# Nanobody variants against an NYN domain-containing protein

Target, an NYN domain-containing protein (possibly one domain of it): MATVAQSIKLAVLIDADNTSPNIVCFILAEIAKFGTASVKRAYGDWTSPGLNRWKTPLLENSIQPMQQFIYTTGKNLTDSAMIIDAMDLLYSKNFNGFYIISSDSDFT

Starting nanobody, numbered sequentially along the chain: EVQLVESGGGLVQPGGSLRLSCAASGFTSSPAIMAWFRQAPGKEREGVSGISSRDGSTYYADSVKGRFTISSDNAKNTVYLQMNSLRPEDTAVYYCARIDLIIKGGRIRISEEYWGKGTLVTVSS

In silico complex, binder last:
């Protein structure tokens, strides 16, 4: 991983249903150019077998899984949950910025 | 049509070296990460190294730092992985990938992922 100046605290929020766990280390490395990712969260239905591949990337990257109960959810519901958490973190004044990571398949 | 073609794999003894190549075609310019992944038998695919098209910065998994070097030749649209001091645990199928990004404000969108078919590297005495 590249060395980064630690001038800005960032919250990194990941849409696990729409992000490959394989690539997350490279995305985090790109984010590291803008600050220190003090909080890393991945949102999804962790009871789903479709997210089983996240096990190692969660551990290796210190990412907290955030459970979303989803029966017939559209992509907008997950995006809204992440945005609300980002605003809460910023209003707590423990963080200076955030990044939301998702795939382009969520937009039409 | 986007294509990624890996080459350079083979059988090598521990302590040896190999150079992998990934030839890319069909791309227009856009911000991307070019990356190498590997998958050993019975294991999950893992990231090995990457290079940013934006600024040329490089990234390495801890298990390969100091032994592997990623580089690019933009004139040839080719990314290389120089693998030195190879160990038996480096045995895997190595895949080239391109990850297209849209970075705006506080959002990083992964707009496309492209994967090659892989090239086998075997490190054994």
């Amino acid at each position: 991983m590249a060395t980064v100046a630690q001038s800005i605290k960032l919250a990194v929020l990941i849409d696990a249903d729409n992000t490959s766990p394989n690539i997350v280390c490279f995305i985090l490395a790109e984010i590291a150019k803008f600050g220190t990712a003090s909080v890393k969260r991945a949102y999804g239905d962790w009871t789903s077998p479709g997210l089983n591949r996240w096990k190692t990337p969660l551990l290796e990257n210190s990412i907290q899984p955030m459970q979303q109960f989803i029966y017939t959810t559209g992509k907008n519901l997950t995006d809204s949950a992440m945005i609300i958490d980002a605003m809460d973190l910023l209003y707590s004044k423990n963080f200076n910025g955030f990044y939301i990571i998702s795939s382009d398949s969520d937009f039409t | 049509e986007v294509q990624l073609v890996e080459s350079g794999g083979g059988l090598v003894q521990p302590g040896g070296s190999l150079r992998l190549s990934c030839a890319a075609s069909g791309f227009t310019s856009s911000p991307a990460i070019m990356a190498w992944f590997r998958q050993a038998p019975g294991k999950e695919r893992e990231g090995v190294s990457g290079i940013s098209s934006r600024d040329g910065s490089t990234y390495y998994a801890d298990s390969v730092k100091g032994r592997f070097t990623i580089s690019s030749d933009n004139a040839k649209n080719t990314v290389y992985l120089q693998m030195n001091s190879l160990r038996p645990e480096d045995t895997a199928v190595y895949y080239c990938a391109r990850i297209d990004l849209i970075i705006k404000g506080g959002r990083i969108r992964i707009s496309e992922e492209y994967w090659g078919k892989g090239t086998l590297v075997t490190v054994s005495s």

Every structure here is predicted, and every binding outcome is computed from those structures rather than measured.

## 1. Arg54Ser

The CDR2 mutant Arg54Ser outperforms the starting design in silico and is carried forward. Binder Arg54 forms a salt bridge with target Glu30, but also brings its positive charge close to Lys33 on the same target helix. Serine only grazes these residues. Relief from the repulsion appears to be worth more than the lost salt bridge.

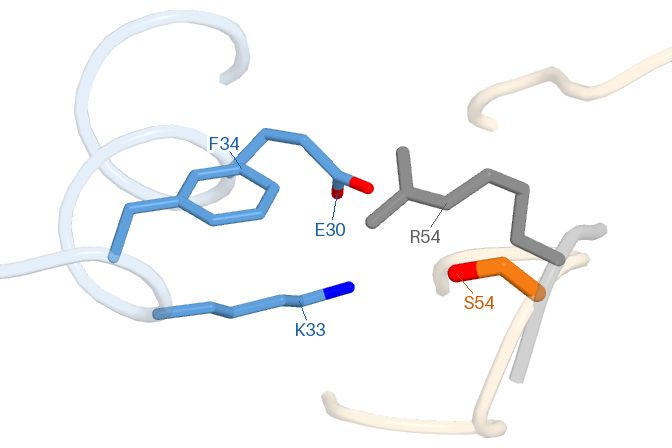
Arg54Ser beside target Glu30, Lys33 and Phe34, with the old side chain gray, the new one orange and target residues blue. Dashes in these pictures mark polar contacts in a single prediction; the description keeps to bonds found in a majority of the models.

## 2. Ile33Val + Arg107Phe + Ile110Thr

Ile33Val + Arg107Phe + Ile110Thr is expected to reduce affinity sharply relative to the best design so far. In CDR1, Val33 still meets target Phe26. In CDR3, Phe107 loses the arginine's hold on target Phe107, while Thr110 gives up packing against target Thr19, Ile23 and Ser103 and backbone pairing with target Ser102. The CDR3 losses are the likelier cause, though no replacement is isolated.

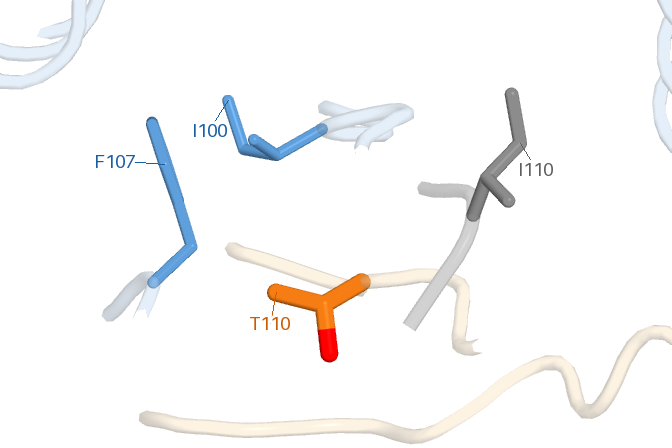
Ile110Thr near target Ile100 and Phe107, with the old binder laid onto the new pose.

## 3. Tyr59Ile + Gly106Gln

Tyr59Ile + Gly106Gln underperforms in silico. The CDR2 tyrosine lies across target Cys25, Phe26 and Ala29, and the smaller isoleucine no longer reaches the cysteine. Binder Gln106 preserves the backbone hydrogen bond to target Ile100, but binder Leu101 and Ile108 lose touch with target Ile27. Thinner coverage of the helix may explain the decline.

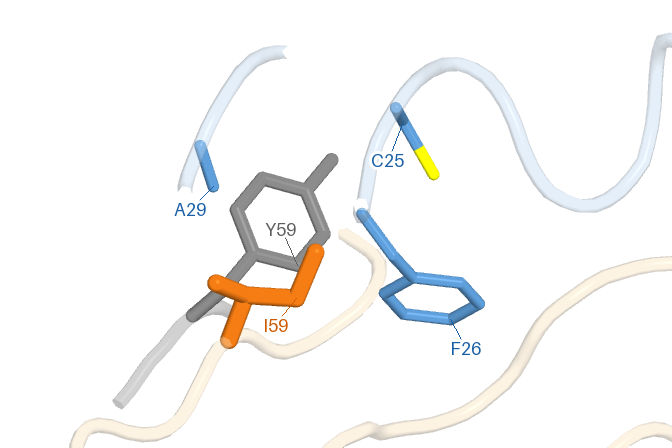
Tyr59Ile against target Cys25, Phe26 and Ala29.

## 4. Ser54Gly

With Ser54Gly, predicted affinity is essentially unchanged, and serine stays. Glycine drops the faint contacts with target Glu30 and Lys33, while binder Ile33 picks up the glutamate. This suggests that the earlier gain at position 54 comes mainly from removing arginine.

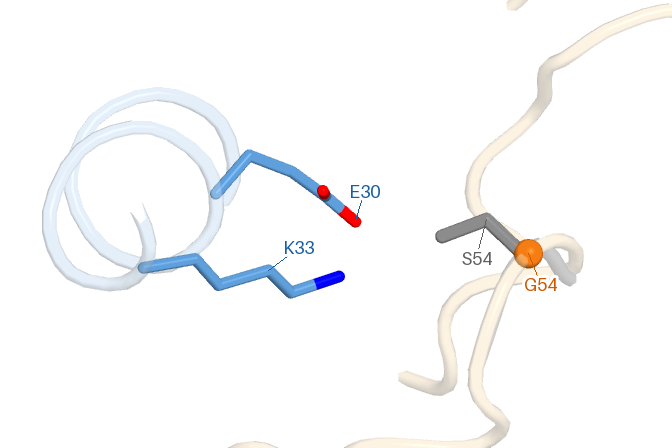
Ser54Gly near target Glu30 and Lys33.

## 5. Gly106Arg + Glu113Tyr

A large loss of affinity is predicted for Gly106Arg + Glu113Tyr. Binder Arg106 keeps the backbone bond to target Ile100, and binder Tyr113 sits against target Ser20 and Ile23, much where the glutamate does. However, the pose shifts, and binder Leu101 and Ile108 leave target Ile27. The aromatic ring may fit only by displacing CDR3, although either replacement could be responsible.

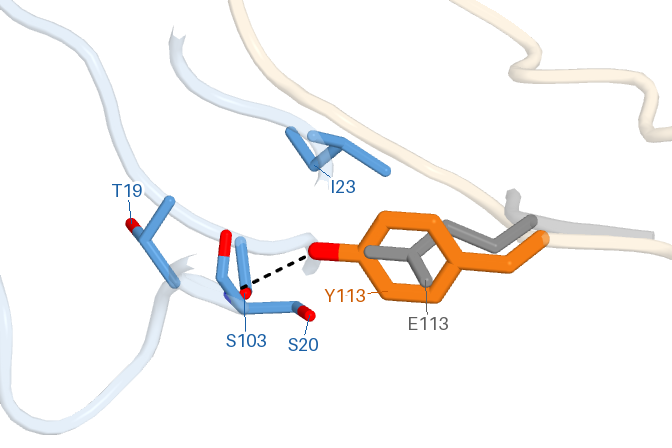
Glu113Tyr beside target Thr19, Ser20, Ile23 and Ser103.

## 6. Ala35Trp + Ile99Ser + Arg109Gln

The mutant Ala35Trp + Ile99Ser + Arg109Gln underperforms the best design so far in silico. Binder Trp35 extends beyond target Phe26 to Ile23 and Ile27, whereas binder Ser99 loses target Ile23. Binder Gln109 trades contacts with target Ser103 and Ser105 for a backbone bond to target Ile100. The nanobody docks differently, so the tryptophan's wider reach is not a simple addition to the old interface.

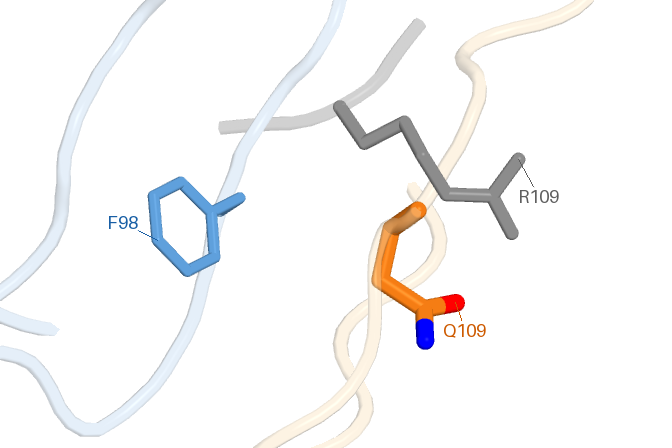
Arg109Gln near target Phe98, with the old binder laid onto the new pose.

## 7. Leu101Tyr + Lys104Arg + Glu112Asp

Leu101Tyr + Lys104Arg + Glu112Asp performs on a par with the best design so far in silico and is not retained. Binder Tyr101 exchanges leucine's nonpolar contact with target Ile27 for packing and a hydrogen bond at target Glu30. Binder Arg104 only brushes target Thr108, and position 112 remains without a stable partner. Gains and losses may roughly cancel.

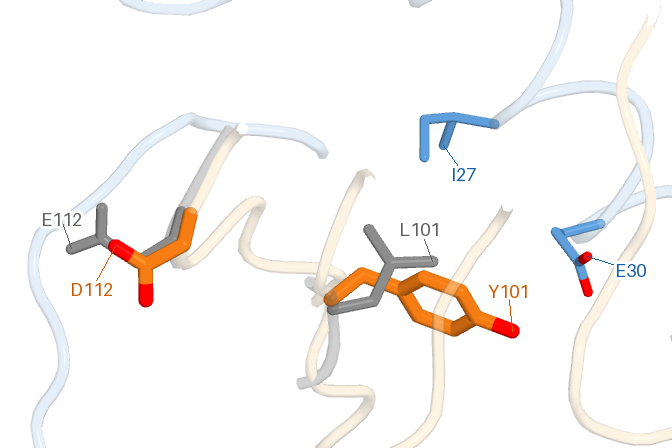
Leu101Tyr + Glu112Asp with target Ile27 and Glu30.

## 8. Ile33Gln + Ile108Leu

Ile33Gln + Ile108Leu underperforms severely in silico. No reliable pose emerges, so its contacts cannot be read. In the parent, binder Ile33 rests on target Phe26, while binder Ile108 nestles among target Ile27, Ile31 and Tyr99 and pairs through its backbone with target Ile100 and Ser102. Added polarity at the first site or altered branching at the second could upset this fit.

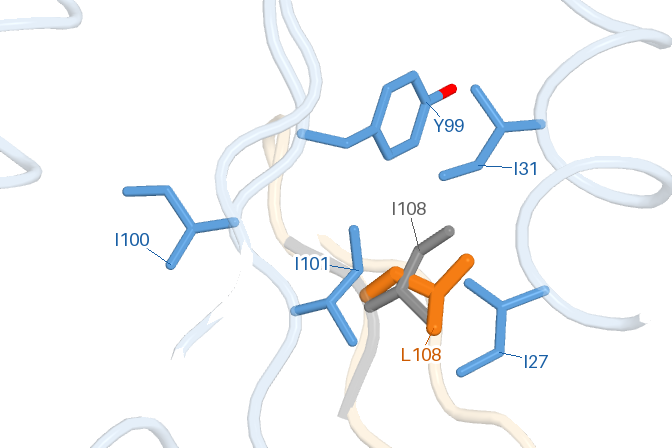
Ile108Leu with target Ile27, Ile31, Tyr99, Ile100 and Ile101.

## 9. Ile33Leu

The replacement Ile33Leu is expected to reduce affinity. Leucine keeps target Phe26 and also reaches target Ile27 and Glu30. Meanwhile, binder Ile108 loses target Ile27, and binder Arg107 and Glu113 lose hydrogen bonds to the target. A broader contact in CDR1 seems to come at the expense of CDR3.

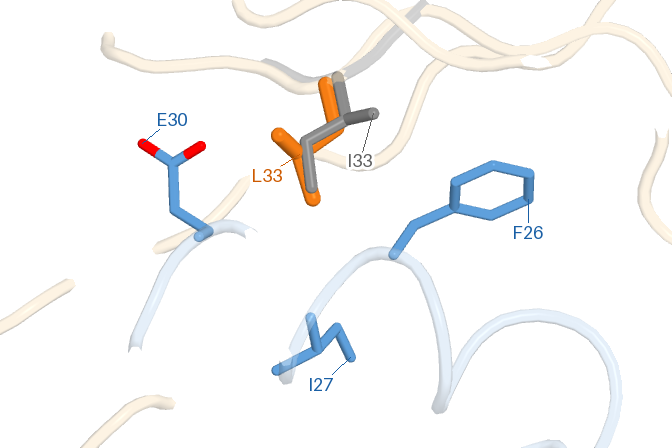
Ile33Leu against target Phe26, Ile27 and Glu30.

## 10. Ile110His

Predicted affinity falls steeply with Ile110His. Histidine retains the isoleucine's contacts and adds hydrogen bonds to the backbone of target Asn18 and Asp104. Elsewhere, binder Phe37 parts from target Ile23, and binder Arg107 from target Phe107. Burying a polar ring beside target Ile23 plausibly costs more than the new bonds return.

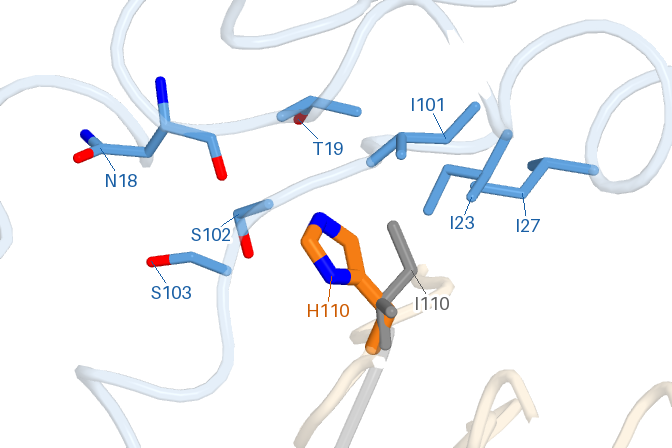
Ile110His among target Asn18, Thr19, Ile23, Ser102 and Ser103.

## 11. Ala35Phe + Ile99Tyr + Gly106Leu

In silico, Ala35Phe + Ile99Tyr + Gly106Leu underperforms by a wide margin. Its placement on the target is too uncertain to interpret. In the parent, binder Ala35 and Ile99 face target Phe26 and Ile23, a helical turn apart. Aromatic rings at both positions may overcrowd that patch, though a cost from binder Leu106 cannot be excluded.

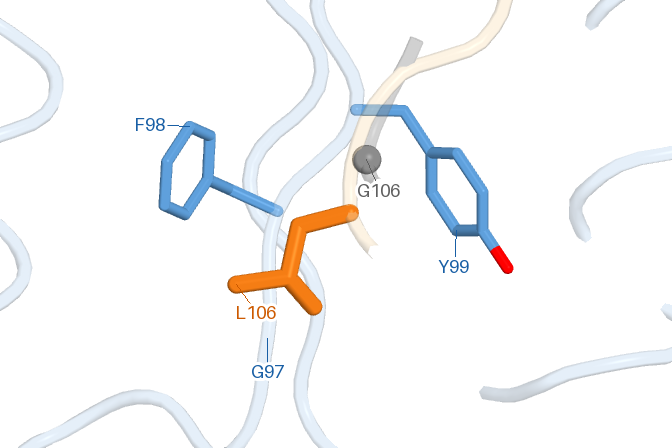
Gly106Leu beside target Gly97, Phe98 and Tyr99.

## 12. Arg109Ser

Arg109Ser is expected to reduce affinity. The binder's long arginine lies along target Ser103 and Ser105, whereas serine only skims target Ser102 and Asp104. Binder Leu101 and Ile108 also release target Ile27, suggesting that the arginine helps seat the rest of CDR3.

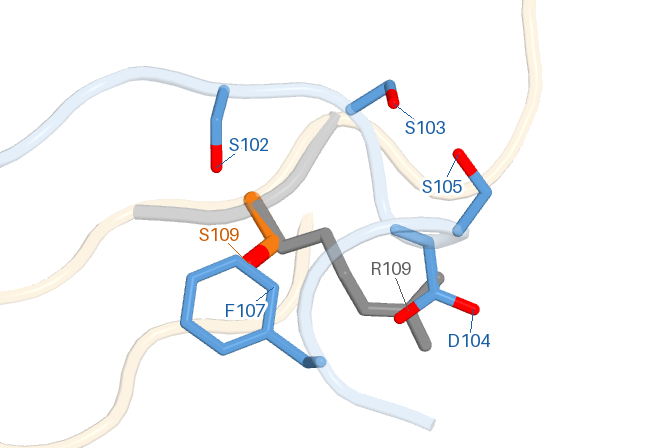
Arg109Ser near target Ser102, Ser103, Asp104 and Ser105.

## 13. Glu112Asn + Glu113Val

Glu112Asn + Glu113Val is expected to enhance affinity, and both replacements join Ser54 in the best design so far. Binder position 113 leaves target Ser20 and Ile23 to rest its valine against target Phe107, which binder Asn112 touches lightly. Binder Arg107 switches from that ring to a salt bridge with target Asp79, and framework Glu44 meets target Arg53. Nonpolar packing and the removal of negative charge may both help, but the replacements are not separated.

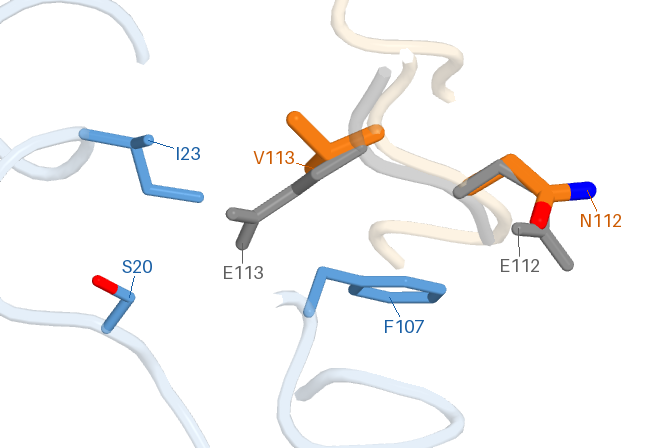
Glu112Asn + Glu113Val with target Ser20, Ile23 and Phe107.

## 14. Ile33Thr

Against the updated design, Ile33Thr underperforms heavily in silico. Threonine stays on target Phe26 and gains a hydrogen bond to target Glu30, but binder Ile110 and Val113 both lose target Phe107. Position 33 appears to prefer a fully nonpolar side chain, although the local contacts do not explain the distant losses.

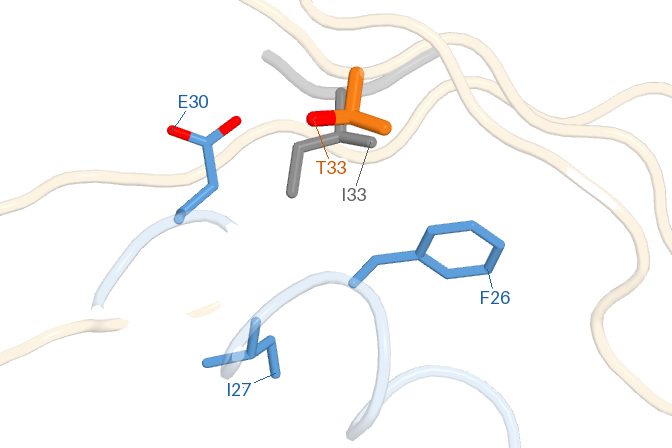
Ile33Thr beside target Phe26, Ile27 and Glu30.

## 15. Pro31Arg + Leu101Tyr + Gly106Arg

The mutant Pro31Arg + Leu101Tyr + Gly106Arg outperforms the best design so far in silico and takes its place. Binder Tyr101 again swaps target Ile27 for a hydrogen bond to target Glu30, and binder Ile103 gains target Phe34. Binder Arg106 lays its side chain against target Phe98 while preserving the backbone bond to target Ile100. Binder position 31 has no lasting contact before or after.

No replacement can be credited alone. Still, arginine is tolerated at 106 here, which points toward Glu113Tyr as the likelier liability in mutant 5.

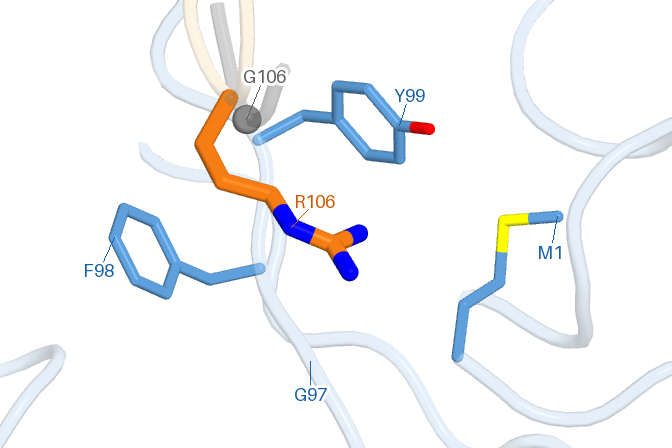
Gly106Arg with target Met1, Gly97, Phe98 and Tyr99.

## 16. Ser54Ala + Ile99Leu

Lower affinity is predicted for Ser54Ala + Ile99Leu. Binder Ala54 loses marginal contacts with target Glu30 and Lys33, and binder Leu99 meets target Ile23 and Phe26 just as isoleucine does. The contacts offer no clear explanation. Since glycine at 54 is neutral in mutant 4, altered branching at 99 is the more plausible cause.

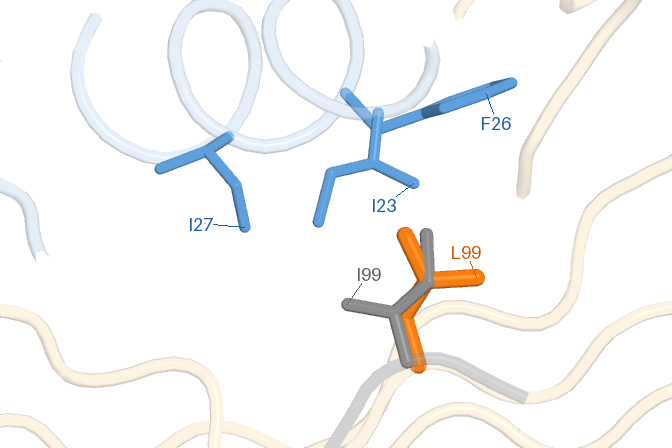
Ile99Leu against target Ile23, Phe26 and Ile27.

## 17. Tyr101Leu + Arg106Gly

The double reversion Tyr101Leu + Arg106Gly underperforms in silico. Binder Leu101 returns from target Glu30 to Ile27, and binder Gly106 has no side chain to offer target Phe98. Binder Arg31 now forms a salt bridge with target Glu30, yet does not make up the difference. The result supports a contribution from Tyr101, Arg106 or both.

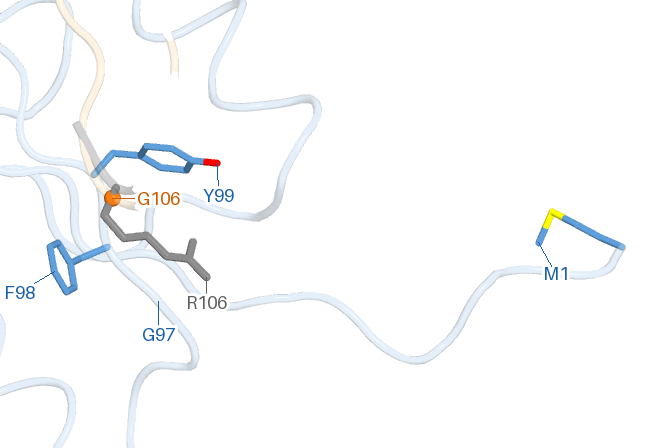
Arg106Gly beside target Met1, Gly97, Phe98 and Tyr99.

## 18. Arg106Gly + Val113Asp

Arg106Gly + Val113Asp is expected to reduce affinity greatly. Backbone pairing with target Ile100 survives, but the glycine loses target Phe98 and the aspartate loses target Phe107. A carboxylate is a poor substitute for valine against an aromatic face, which may explain why this decline exceeds that of mutant 17, also carrying Gly106.

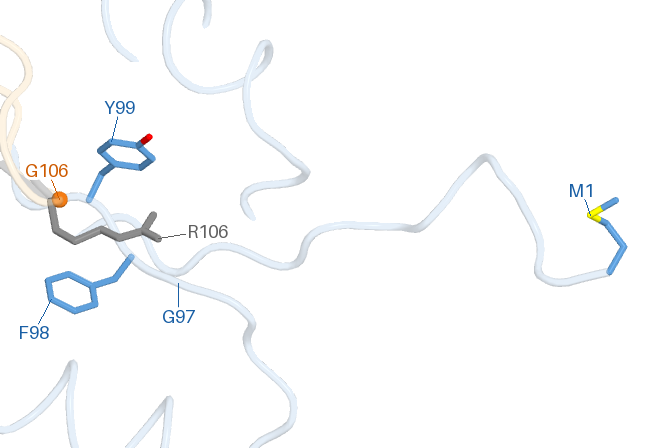
Arg106Gly near target Met1, Gly97, Phe98 and Tyr99.

## 19. Ile99Trp

With Ile99Trp, the nanobody underperforms drastically in silico. Tryptophan contacts the same target residues, Ile23 and Phe26, but binder Phe37 loses target Ile23 and binder Tyr59 loses target Ala29. New CDR3 contacts with target Ile101 and Phe107 do not compensate. The bulky ring probably wedges the nanobody's body away from the helix.

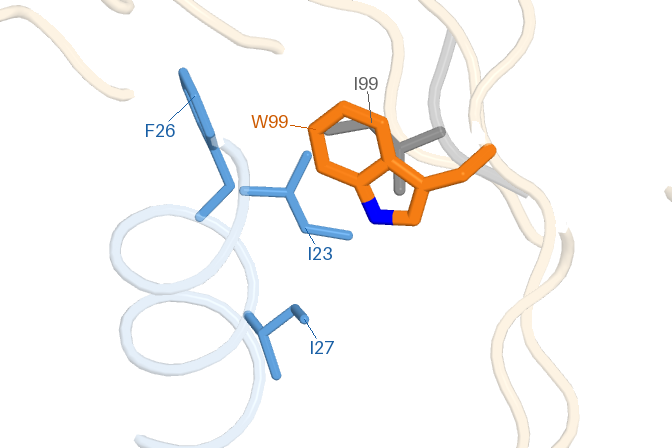
Ile99Trp against target Ile23, Phe26 and Ile27.

## Final design

Mutant 15 is the best overall and far outperforms the starting nanobody in silico. It carries Pro31Arg + Arg54Ser + Leu101Tyr + Gly106Arg + Glu112Asn + Glu113Val, and its interface is predicted with confidence.

Final sequence: EVQLVESGGGLVQPGGSLRLSCAASGFTSSRAIMAWFRQAPGKEREGVSGISSSDGSTYYADSVKGRFTISSDNAKNTVYLQMNSLRPEDTAVYYCARIDYIIKGRRIRISNVYWGKGTLVTVSS

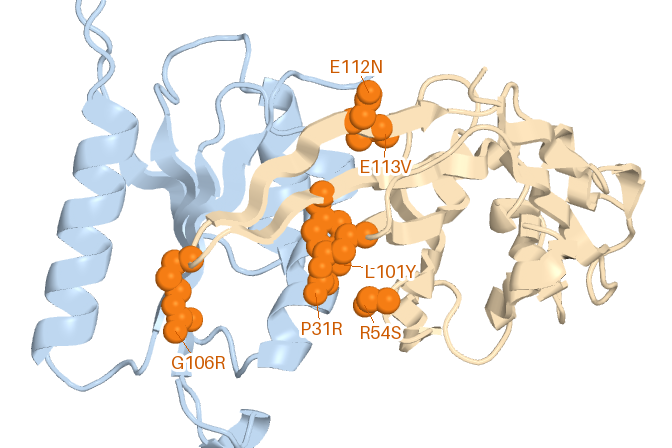
The final complex, with the target pale blue, the binder pale orange and side chains that differ from the start as orange spheres.

## What the target wants from a binder

The predictions favor a CDR3 that pairs its backbone, at positions 106, 108 and 110, with target Ile100, Ser102 and Asp104, while binder Ile108 and Ile110 supply nonpolar side chains to target Ile23, Ile27 and Ile31. Around target Phe26, they favor the close fit of binder Ile33, Ala35, Phe37, Tyr59 and Ile99. At binder position 33, even leucine falls short.

At the rim, the predictions favor a small, uncharged binder residue at 54, near target Lys33, and a long arginine at 109, near target Asp104. Binder Tyr101 and Arg106 are favored together, facing target Glu30 and Phe98, as are binder Asn112 and Val113 beside target Phe107.

They disfavor arginine at binder position 54, polar residues at 33 or 110, and tryptophan at 99. Combined replacements also caution against aromatic bulk at 35 and against acidic residues or tyrosine at 113. In these models, an added hydrogen bond does not repay the disruption of the central nonpolar packing.